# Side-chain changes in an antibody Fv aimed at a VapC-family toxin

## The starting design and how it sits

The target is a type II toxin-antitoxin system VapC family toxin from unclassified Anabaena, possibly a single domain of it. Toxins of this family are typically ribonucleases.

Target sequence: MKSEIIIDTSPLVAFIDKSDNFHEWTVEKWKNSRPPLFTCEAVIAESGFLLQNVHGGESAILSLLEAEVIKIPFNLSEEVTVIKQLMQQYQFPCL

The binder is an antibody Fv, a heavy-chain and a light-chain variable domain, numbered here sequentially along each chain.

Starting design: VH: QVQLVQSGAEVKKPGASVKVSCKASGYTFTDYDIHWVRQAPGQGLEWMGWIYPEFGITNYTQMFQGRVTMTRDTSISTAYMEVSRLRSDDTAVYYCARGLGLGLPDAELGVWGKGTTVTVSS VL: QSALTQPPSASGSPGQSVTISCTGTSSDVGDGYDVSWYQQHPGKAPKLMIYEVSKRPSGVPDRFSGSKSGNTASLTVSGLQAEDEADYYCSSDEGYKAIVFGGGTKLTVL

Every structure and every binding outcome below is computed, and none is measured.

The modelled site combines target helices, which offer Phe15, Ile16, Trp30, Ala60 and Leu64, with loops that include Lys18, His55 and Val69. The heavy-chain supplies mostly greasy contacts. In CDR-H2, Tyr52, Phe55 and Ile57 lie along target Ala67, Glu68 and Val69. In CDR-H3, Leu100 rests on Lys31, Leu102 sits against Phe15 and Trp30 while its backbone hydrogen-bonds to Trp30, and Leu104 covers Ala60 and Leu64.

The light-chain is more polar. Asp34 and Asp93 form salt bridges with target Lys18, Tyr96 hydrogen-bonds to the backbone of Phe15 and lies over Ile16 and Lys18, and Ser27 touches His55. Glu52 is a blemish, with its negative charge near target Glu24 and Glu28. This design is the first current lead.

## Trial 1: heavy-chain L102P and light-chain D34E

Binding of this binder to the target, given L102P and D34E, is predicted to drop, so the current lead stays. Leu102 in CDR-H3 fills space against target Phe15 and Trp30, and Asp34 in CDR-L1 pairs with Lys18. The model gives no trustworthy placement for either replacement. Proline's rigid ring may disturb the CDR-H3 loop, but the pair does not show which change does the harm.

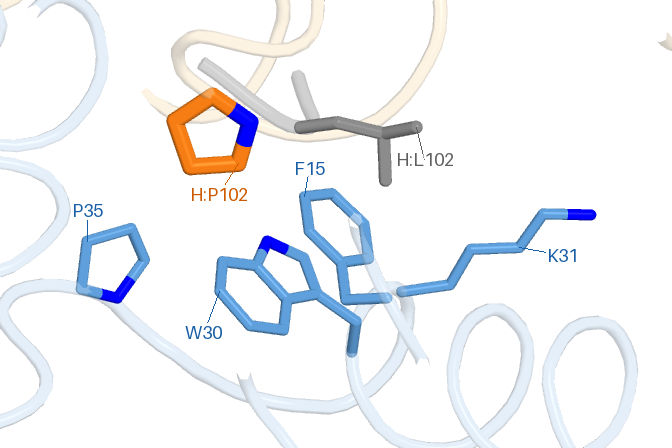
Close-up of heavy-chain L102P laid onto the earlier design's pose, with the old side chain gray, the new one orange and target Phe15, Trp30, Lys31 and Pro35 blue. In every panel, a dashed line is a polar contact in that particular model; the text goes by what most predictions agree on, which may be fewer bonds.

## Trial 2: heavy-chain G103R and light-chain G95R

With G103R and G95R in place, the target is predicted to be engaged worse than by the current lead, which is kept. Gly103 in CDR-H3 only grazes target Leu64 and Val69, and Gly95 in CDR-L3 brushes Lys18, His55 and Gly56. Neither arginine settles into a reliable position. Two long, charged side chains probably crowd places where glycine takes almost no room, though their effects are not separated.

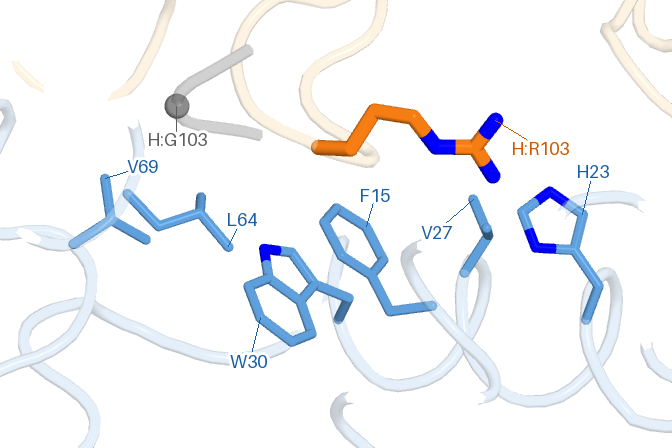
Close-up of heavy-chain G103R laid onto the earlier design's pose, with target Phe15, His23, Val27, Trp30, Leu64 and Val69.

## Trial 3: light-chain Y33E and Y96I

The Y33E and Y96I variant is predicted to bind less strongly, and the current lead carries on. Tyr33 in CDR-L1 makes only slight contact with target Lys18. Tyr96 in CDR-L3 does more, with a hydrogen bond to the backbone of Phe15 and a broad face against Ile16 and Lys18. The new contacts cannot be read with confidence. Isoleucine is greasy but has neither an aromatic ring nor a polar group, which may explain part of the loss.

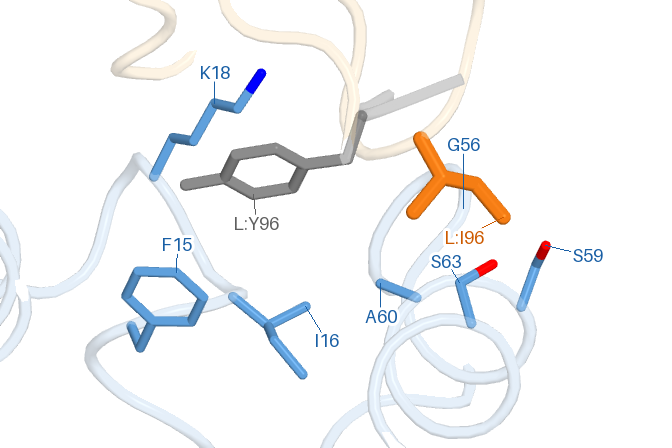
Close-up of light-chain Y96I laid onto the earlier design's pose, with target Phe15, Ile16, Lys18, Gly56, Ser59, Ala60 and Ser63.

## Trial 4: light-chain Y51F and E94D

Binding of this binder to the target, given Y51F and E94D, is predicted to drop, and neither change is carried forward. Tyr51 is a framework residue with no lasting target contact, and Glu94 in CDR-L3 merely skims His55. Both replacements are mild, and the model cannot place either one dependably. The contacts do not explain this result.

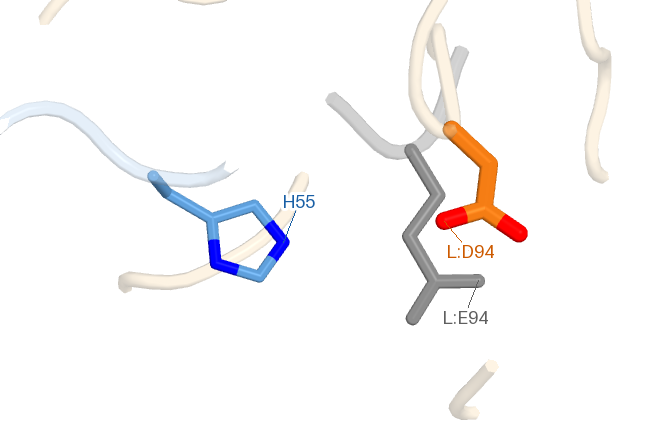
Close-up of light-chain E94D laid onto the earlier design's pose, with target His55.

## Trial 5: light-chain D34W

With D34W in place, the target is predicted to be engaged worse than by the current lead, which remains unchanged. Here the change at position 34 stands alone. Aspartate forms a salt bridge with target Lys18, whereas tryptophan has no dependable modelled position. A likely reason is bulk: tryptophan is far larger than the residue it replaces.

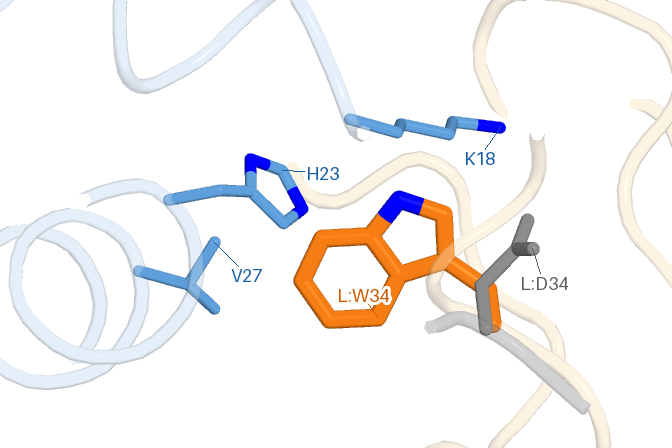
Close-up of light-chain D34W laid onto the earlier design's pose, with target Lys18, His23 and Val27.

## Trial 6: heavy-chain L102S and light-chain A98P

The L102S and A98P variant is predicted to bind less strongly, so the current lead holds. Leu102 again gives up its place against target Phe15 and Trp30, while Ala98 in CDR-L3 has no steady contact to lose. The variant's own pose is too uncertain to interpret. Serine is small and polar, probably a poor substitute for leucine beside two aromatic rings, but A98P may also contribute.

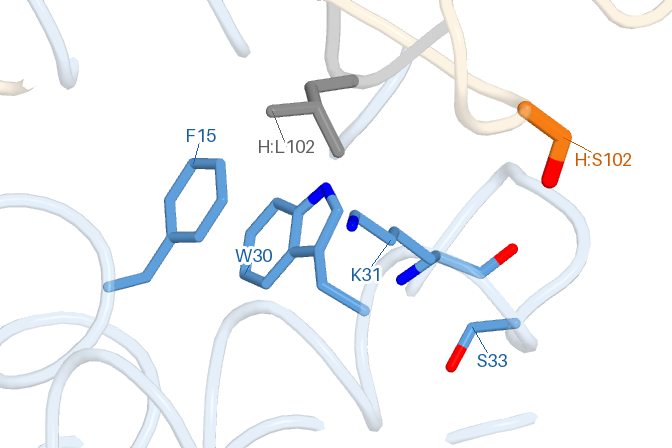
Close-up of heavy-chain L102S laid onto the earlier design's pose, with target Phe15, Trp30, Lys31 and Ser33.

## Trial 7: light-chain D93P and K97G

Binding of this binder to the target, given D93P and K97G, is predicted to drop, and the current lead is retained. Asp93 in CDR-L3 forms a salt bridge with target Lys18; Lys97, in the same loop, has no steady contact. Neither new residue is placed with any certainty. Proline carries no charge to offer the lysine, a plausible cause, though K97G is not ruled out.

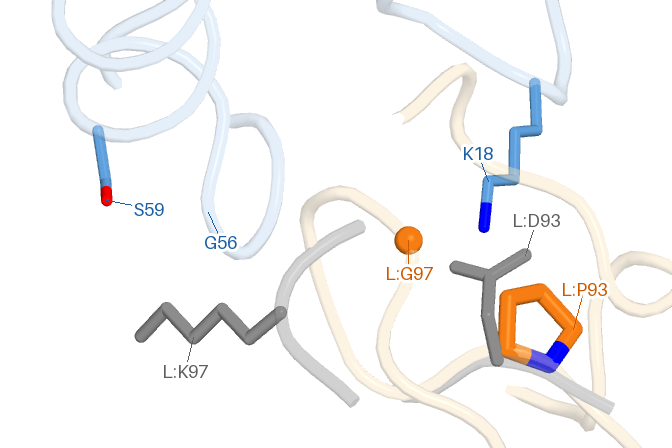
Close-up of light-chain D93P and K97G laid onto the earlier design's pose, with target Lys18, Gly56 and Ser59.

## Trial 8: light-chain G32R

With G32R in place, the target is predicted to be engaged about as well as by the current lead, and the change is not carried forward. Gly32 in CDR-L1 lightly meets target Lys18. Arginine instead reaches Val54 and His55, and its side chain hydrogen-bonds to the backbone of His55. These added contacts bring no clear predicted gain, perhaps because placing another positive charge near Lys18 offsets them.

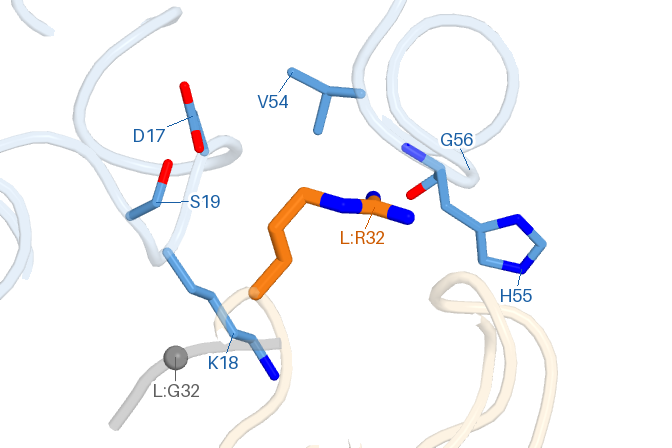
Close-up of light-chain G32R, with target Asp17, Lys18, Ser19, Val54, His55 and Gly56.

## Trial 9: heavy-chain L102E and light-chain Y96K

The L102E and Y96K variant is predicted to bind less strongly, and the current lead stands. Both positions hold substantial contacts: Leu102 against target Phe15 and Trp30, and Tyr96 along Ile16 and Lys18. The replacements have no well-defined pose. Each puts a charge where a largely greasy surface was covered, and Y96K also sets lysine near lysine; either could be responsible.

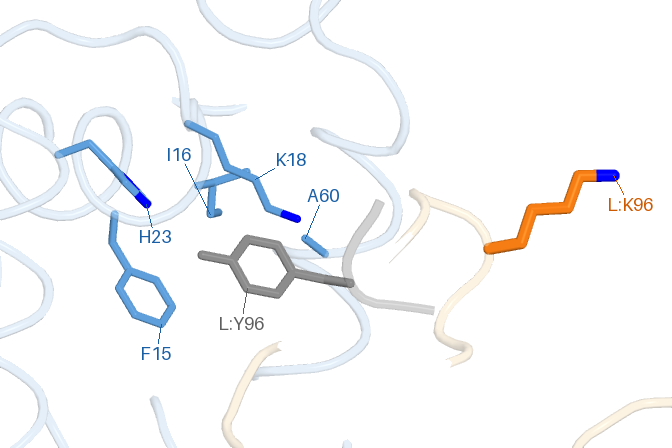
Close-up of light-chain Y96K laid onto the earlier design's pose, with target Phe15, Ile16, Lys18, His23 and Ala60.

## Trial 10: heavy-chain Y52I and I57F

Binding of this binder to the target, given Y52I and I57F, is predicted to rise, and the double variant becomes the current lead. Both positions are in CDR-H2. Tyr52 leans on target Val69, while Ile52 has only a glancing touch with Ala67 and Val69. Ile57 covers Ala67, and Phe57 extends that contact to Glu66. The larger aromatic surface at 57 may account for the gain, but this trial does not isolate it.

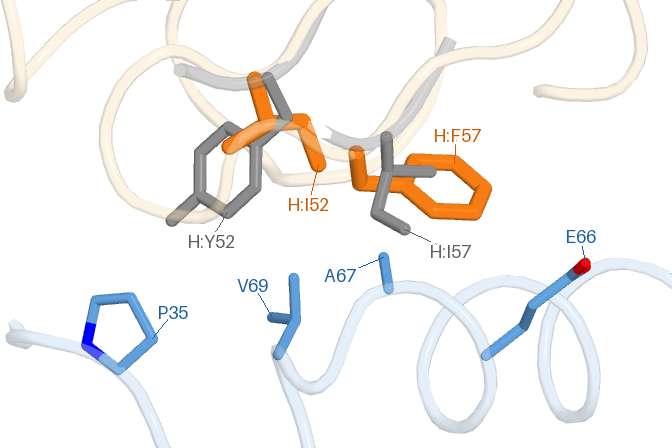
Close-up of heavy-chain I57F and Y52I, with target Pro35, Glu66, Ala67 and Val69.

## Trial 11: light-chain G95S and Y96W

With G95S and Y96W in place, the target is predicted to be engaged better than by the current lead, and both changes are carried forward. In the lead being modified, Gly95 has no steady contact and Tyr96 lies against target Ile16 and Lys18. Ser95 now meets His55. Trp96 keeps both of tyrosine's neighbors, adds Ala60, and hydrogen-bonds through its side chain to the backbone of Ile16. Tryptophan's broader ring system probably helps, with serine's share unknown.

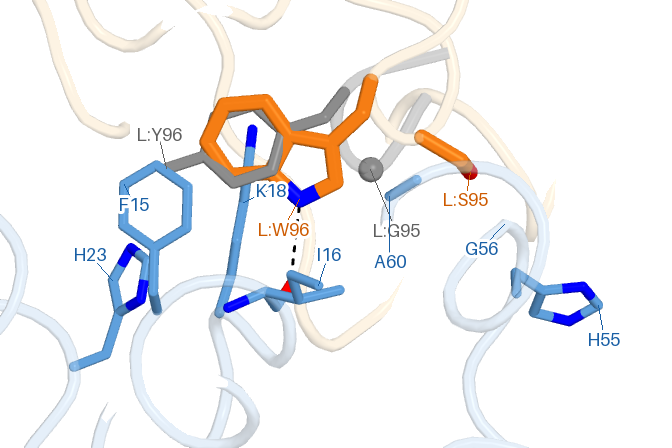
Close-up of light-chain Y96W and G95S, with target Phe15, Ile16, Lys18, His23, His55, Gly56 and Ala60.

## Trial 12: heavy-chain L104T and light-chain G32T

The L104T and G32T variant is predicted to bind far less strongly, so the current lead is unchanged. Leu104 in CDR-H3 covers target Ala60 and Leu64, whereas Gly32 just grazes Lys18 and Ser19. No credible pose emerges for the threonines. Threonine is smaller and more polar than leucine, which may weaken the greasy contact, though the two changes arrive together.

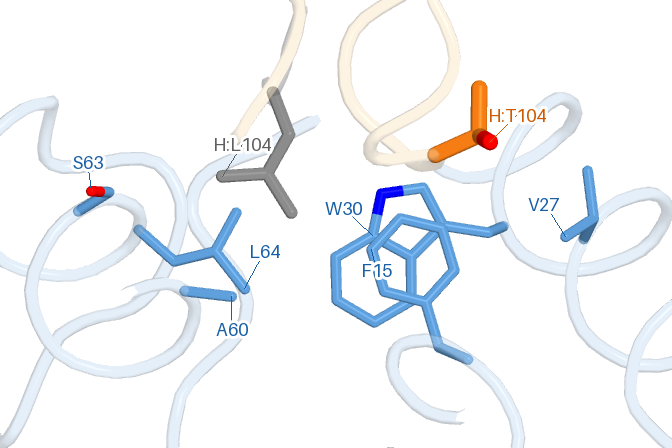
Close-up of heavy-chain L104T laid onto the earlier design's pose, with target Phe15, Val27, Trp30, Ala60, Ser63 and Leu64.

## Trial 13: heavy-chain L104Q

Binding of this binder to the target, given L104Q, is predicted to drop sharply, and the current lead stays in place. This change tests position 104 by itself. Leucine sits on target Ala60 and Leu64; glutamine has no pose worth trusting. Since glutamine is not short, its polarity is the likelier problem against these greasy neighbors.

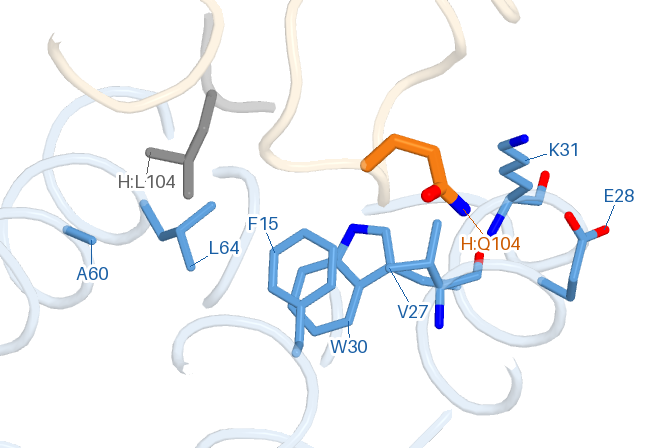
Close-up of heavy-chain L104Q laid onto the earlier design's pose, with target Phe15, Val27, Glu28, Trp30, Lys31, Ala60 and Leu64.

## Trial 14: light-chain D34H

With D34H in place, the target is predicted to be engaged better than by the current lead, and His34 is carried forward. In this lead, Asp34 only lightly touches target Lys18. Histidine lies against Lys18 and His23 and hydrogen-bonds to His23. Its ring offers both surface and polarity, a reasonable source of the gain.

The modelled interface also shifts elsewhere. Heavy-chain Asp31 gains a salt bridge with Arg34, heavy-chain Leu104 reaches Phe15, and light-chain Asp31 meets Lys18. Light-chain Tyr33 loses its contact with His55, including a hydrogen bond to that residue's backbone.

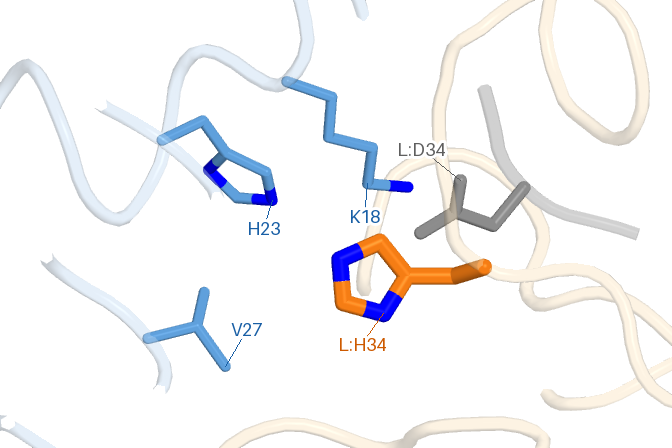
Close-up of light-chain D34H, with target Lys18, His23 and Val27.

## Trial 15: heavy-chain F57I

The F57I variant is predicted to bind far less strongly, and the current lead keeps Phe57. This single change restores the starting residue in CDR-H2. Phenylalanine covers target Glu66 and Ala67, while isoleucine receives no reliable pose in this context. The loss of a flat aromatic ring is the probable reason.

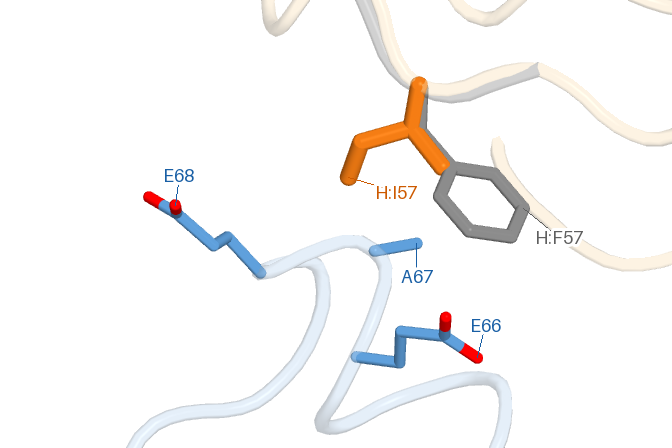
Close-up of heavy-chain F57I laid onto the earlier design's pose, with target Glu66, Ala67 and Glu68.

## Trial 16: heavy-chain E108Y and light-chain G32D

Binding of this binder to the target, given E108Y and G32D, is predicted to drop sharply, and the current lead persists. Glu108 in CDR-H3 slightly touches target Lys31, and Gly32 slightly touches Lys18. Neither replacement can be located confidently. E108Y removes a negative charge near a lysine, but such slight contacts do not readily explain so large a fall.

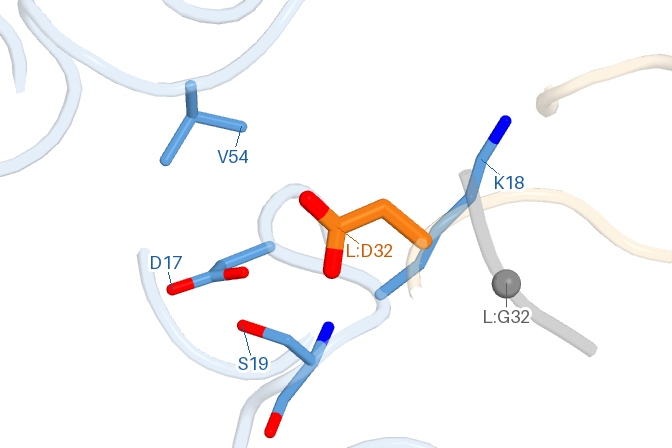
Close-up of light-chain G32D laid onto the earlier design's pose, with target Asp17, Lys18, Ser19 and Val54.

## Trial 17: heavy-chain F57Y

With F57Y in place, the target is predicted to be engaged about as well as by the current lead, which is left as it is. Tyrosine keeps phenylalanine's contact with target Glu66 and Ala67 and adds a hydrogen bond to Glu66. Light-chain Tyr33 also comes to rest on Glu24. The retained aromatic ring probably keeps the predicted binding level, with the extra contacts giving no clear benefit.

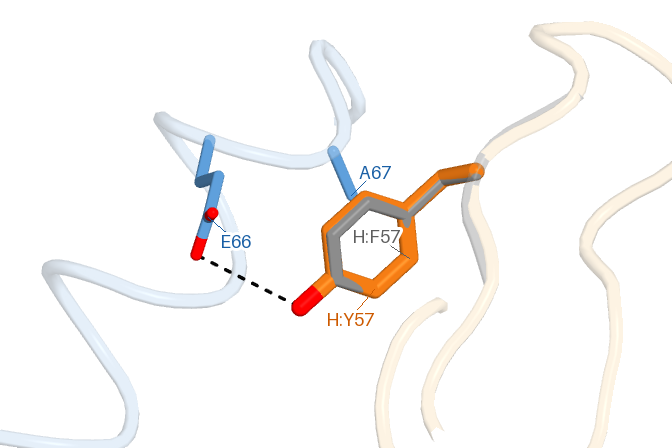
Close-up of heavy-chain F57Y, with target Glu66 and Ala67.

## Trial 18: heavy-chain F57V and light-chain W96F

The F57V and W96F variant is predicted to bind far less strongly, and neither change is adopted. Phe57 covers target Glu66 and Ala67; Trp96 spans Ile16, Lys18 and Ala60 and hydrogen-bonds to the backbone of Ile16. The modelled pose is too unsure to show what replaces these contacts. Both changes reduce side-chain size, a likely weakness, but their separate costs are unknown.

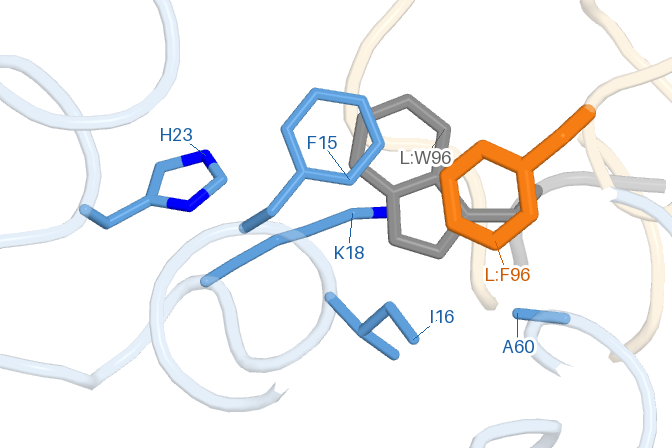
Close-up of light-chain W96F, with target Phe15, Ile16, Lys18, His23 and Ala60.

## The final design

The overall best is the lead from trial 14, carrying heavy-chain Y52I and I57F with light-chain D34H, G95S and Y96W. It is predicted to bind far better than the starting design, and its modelled interface is confident.

Final design: VH: QVQLVQSGAEVKKPGASVKVSCKASGYTFTDYDIHWVRQAPGQGLEWMGWIIPEFGFTNYTQMFQGRVTMTRDTSISTAYMEVSRLRSDDTAVYYCARGLGLGLPDAELGVWGKGTTVTVSS VL: QSALTQPPSASGSPGQSVTISCTGTSSDVGDGYHVSWYQQHPGKAPKLMIYEVSKRPSGVPDRFSGSKSGNTASLTVSGLQAEDEADYYCSSDESWKAIVFGGGTKLTVL

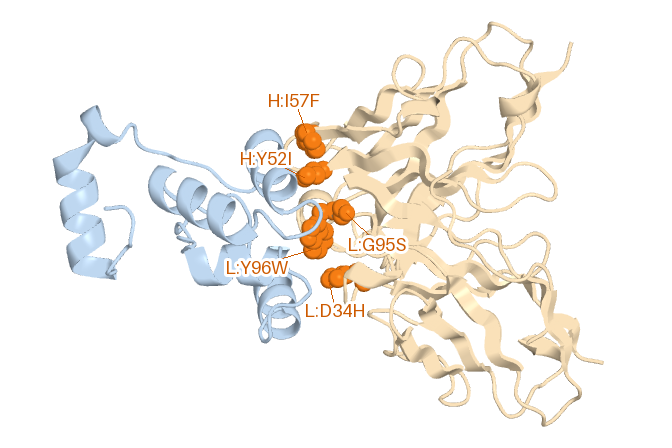
The whole final complex, with the target pale blue, the binder pale orange and the side chains that differ from the start shown as orange spheres.

## What this target wants from a binder

The predictions favor a greasy heavy-chain core. Position 104 wants leucine against target Phe15, Ala60 and Leu64; glutamine alone is costly there. Leucine also looks best at 102, beside Phe15, Trp30 and Lys31, although its proline, serine and glutamate replacements were all tried alongside other changes. Position 57 wants an aromatic ring over Glu66 and Ala67: phenylalanine and tyrosine come out about level, while isoleucine alone falls far behind.

On the light-chain, the predictions favor a broad aromatic residue at 96, with tryptophan the leading choice, though every change there had a partner. Histidine suits 34, where it meets Lys18 and His23, and tryptophan does not. Serine at 95 is compatible with the best design, but its own value is unproven. Negative charge at light-chain 31 and 93 suits Lys18, forming salt bridges in the final model, yet G32D, tried with E108Y, gives no sign that adding more nearby helps. A positive charge at light-chain 55 pairs with Glu24.

The predictions advise against polar replacements in the leucine core, and against giving up the aromatic residue at heavy-chain 57. Arginine at the close-fitting glycines, heavy-chain 103 and light-chain 95, also looks unwise, with the doubt that the two were tested only together. Extra contacts alone are no guarantee: G32R and F57Y both gain them without a clear predicted improvement.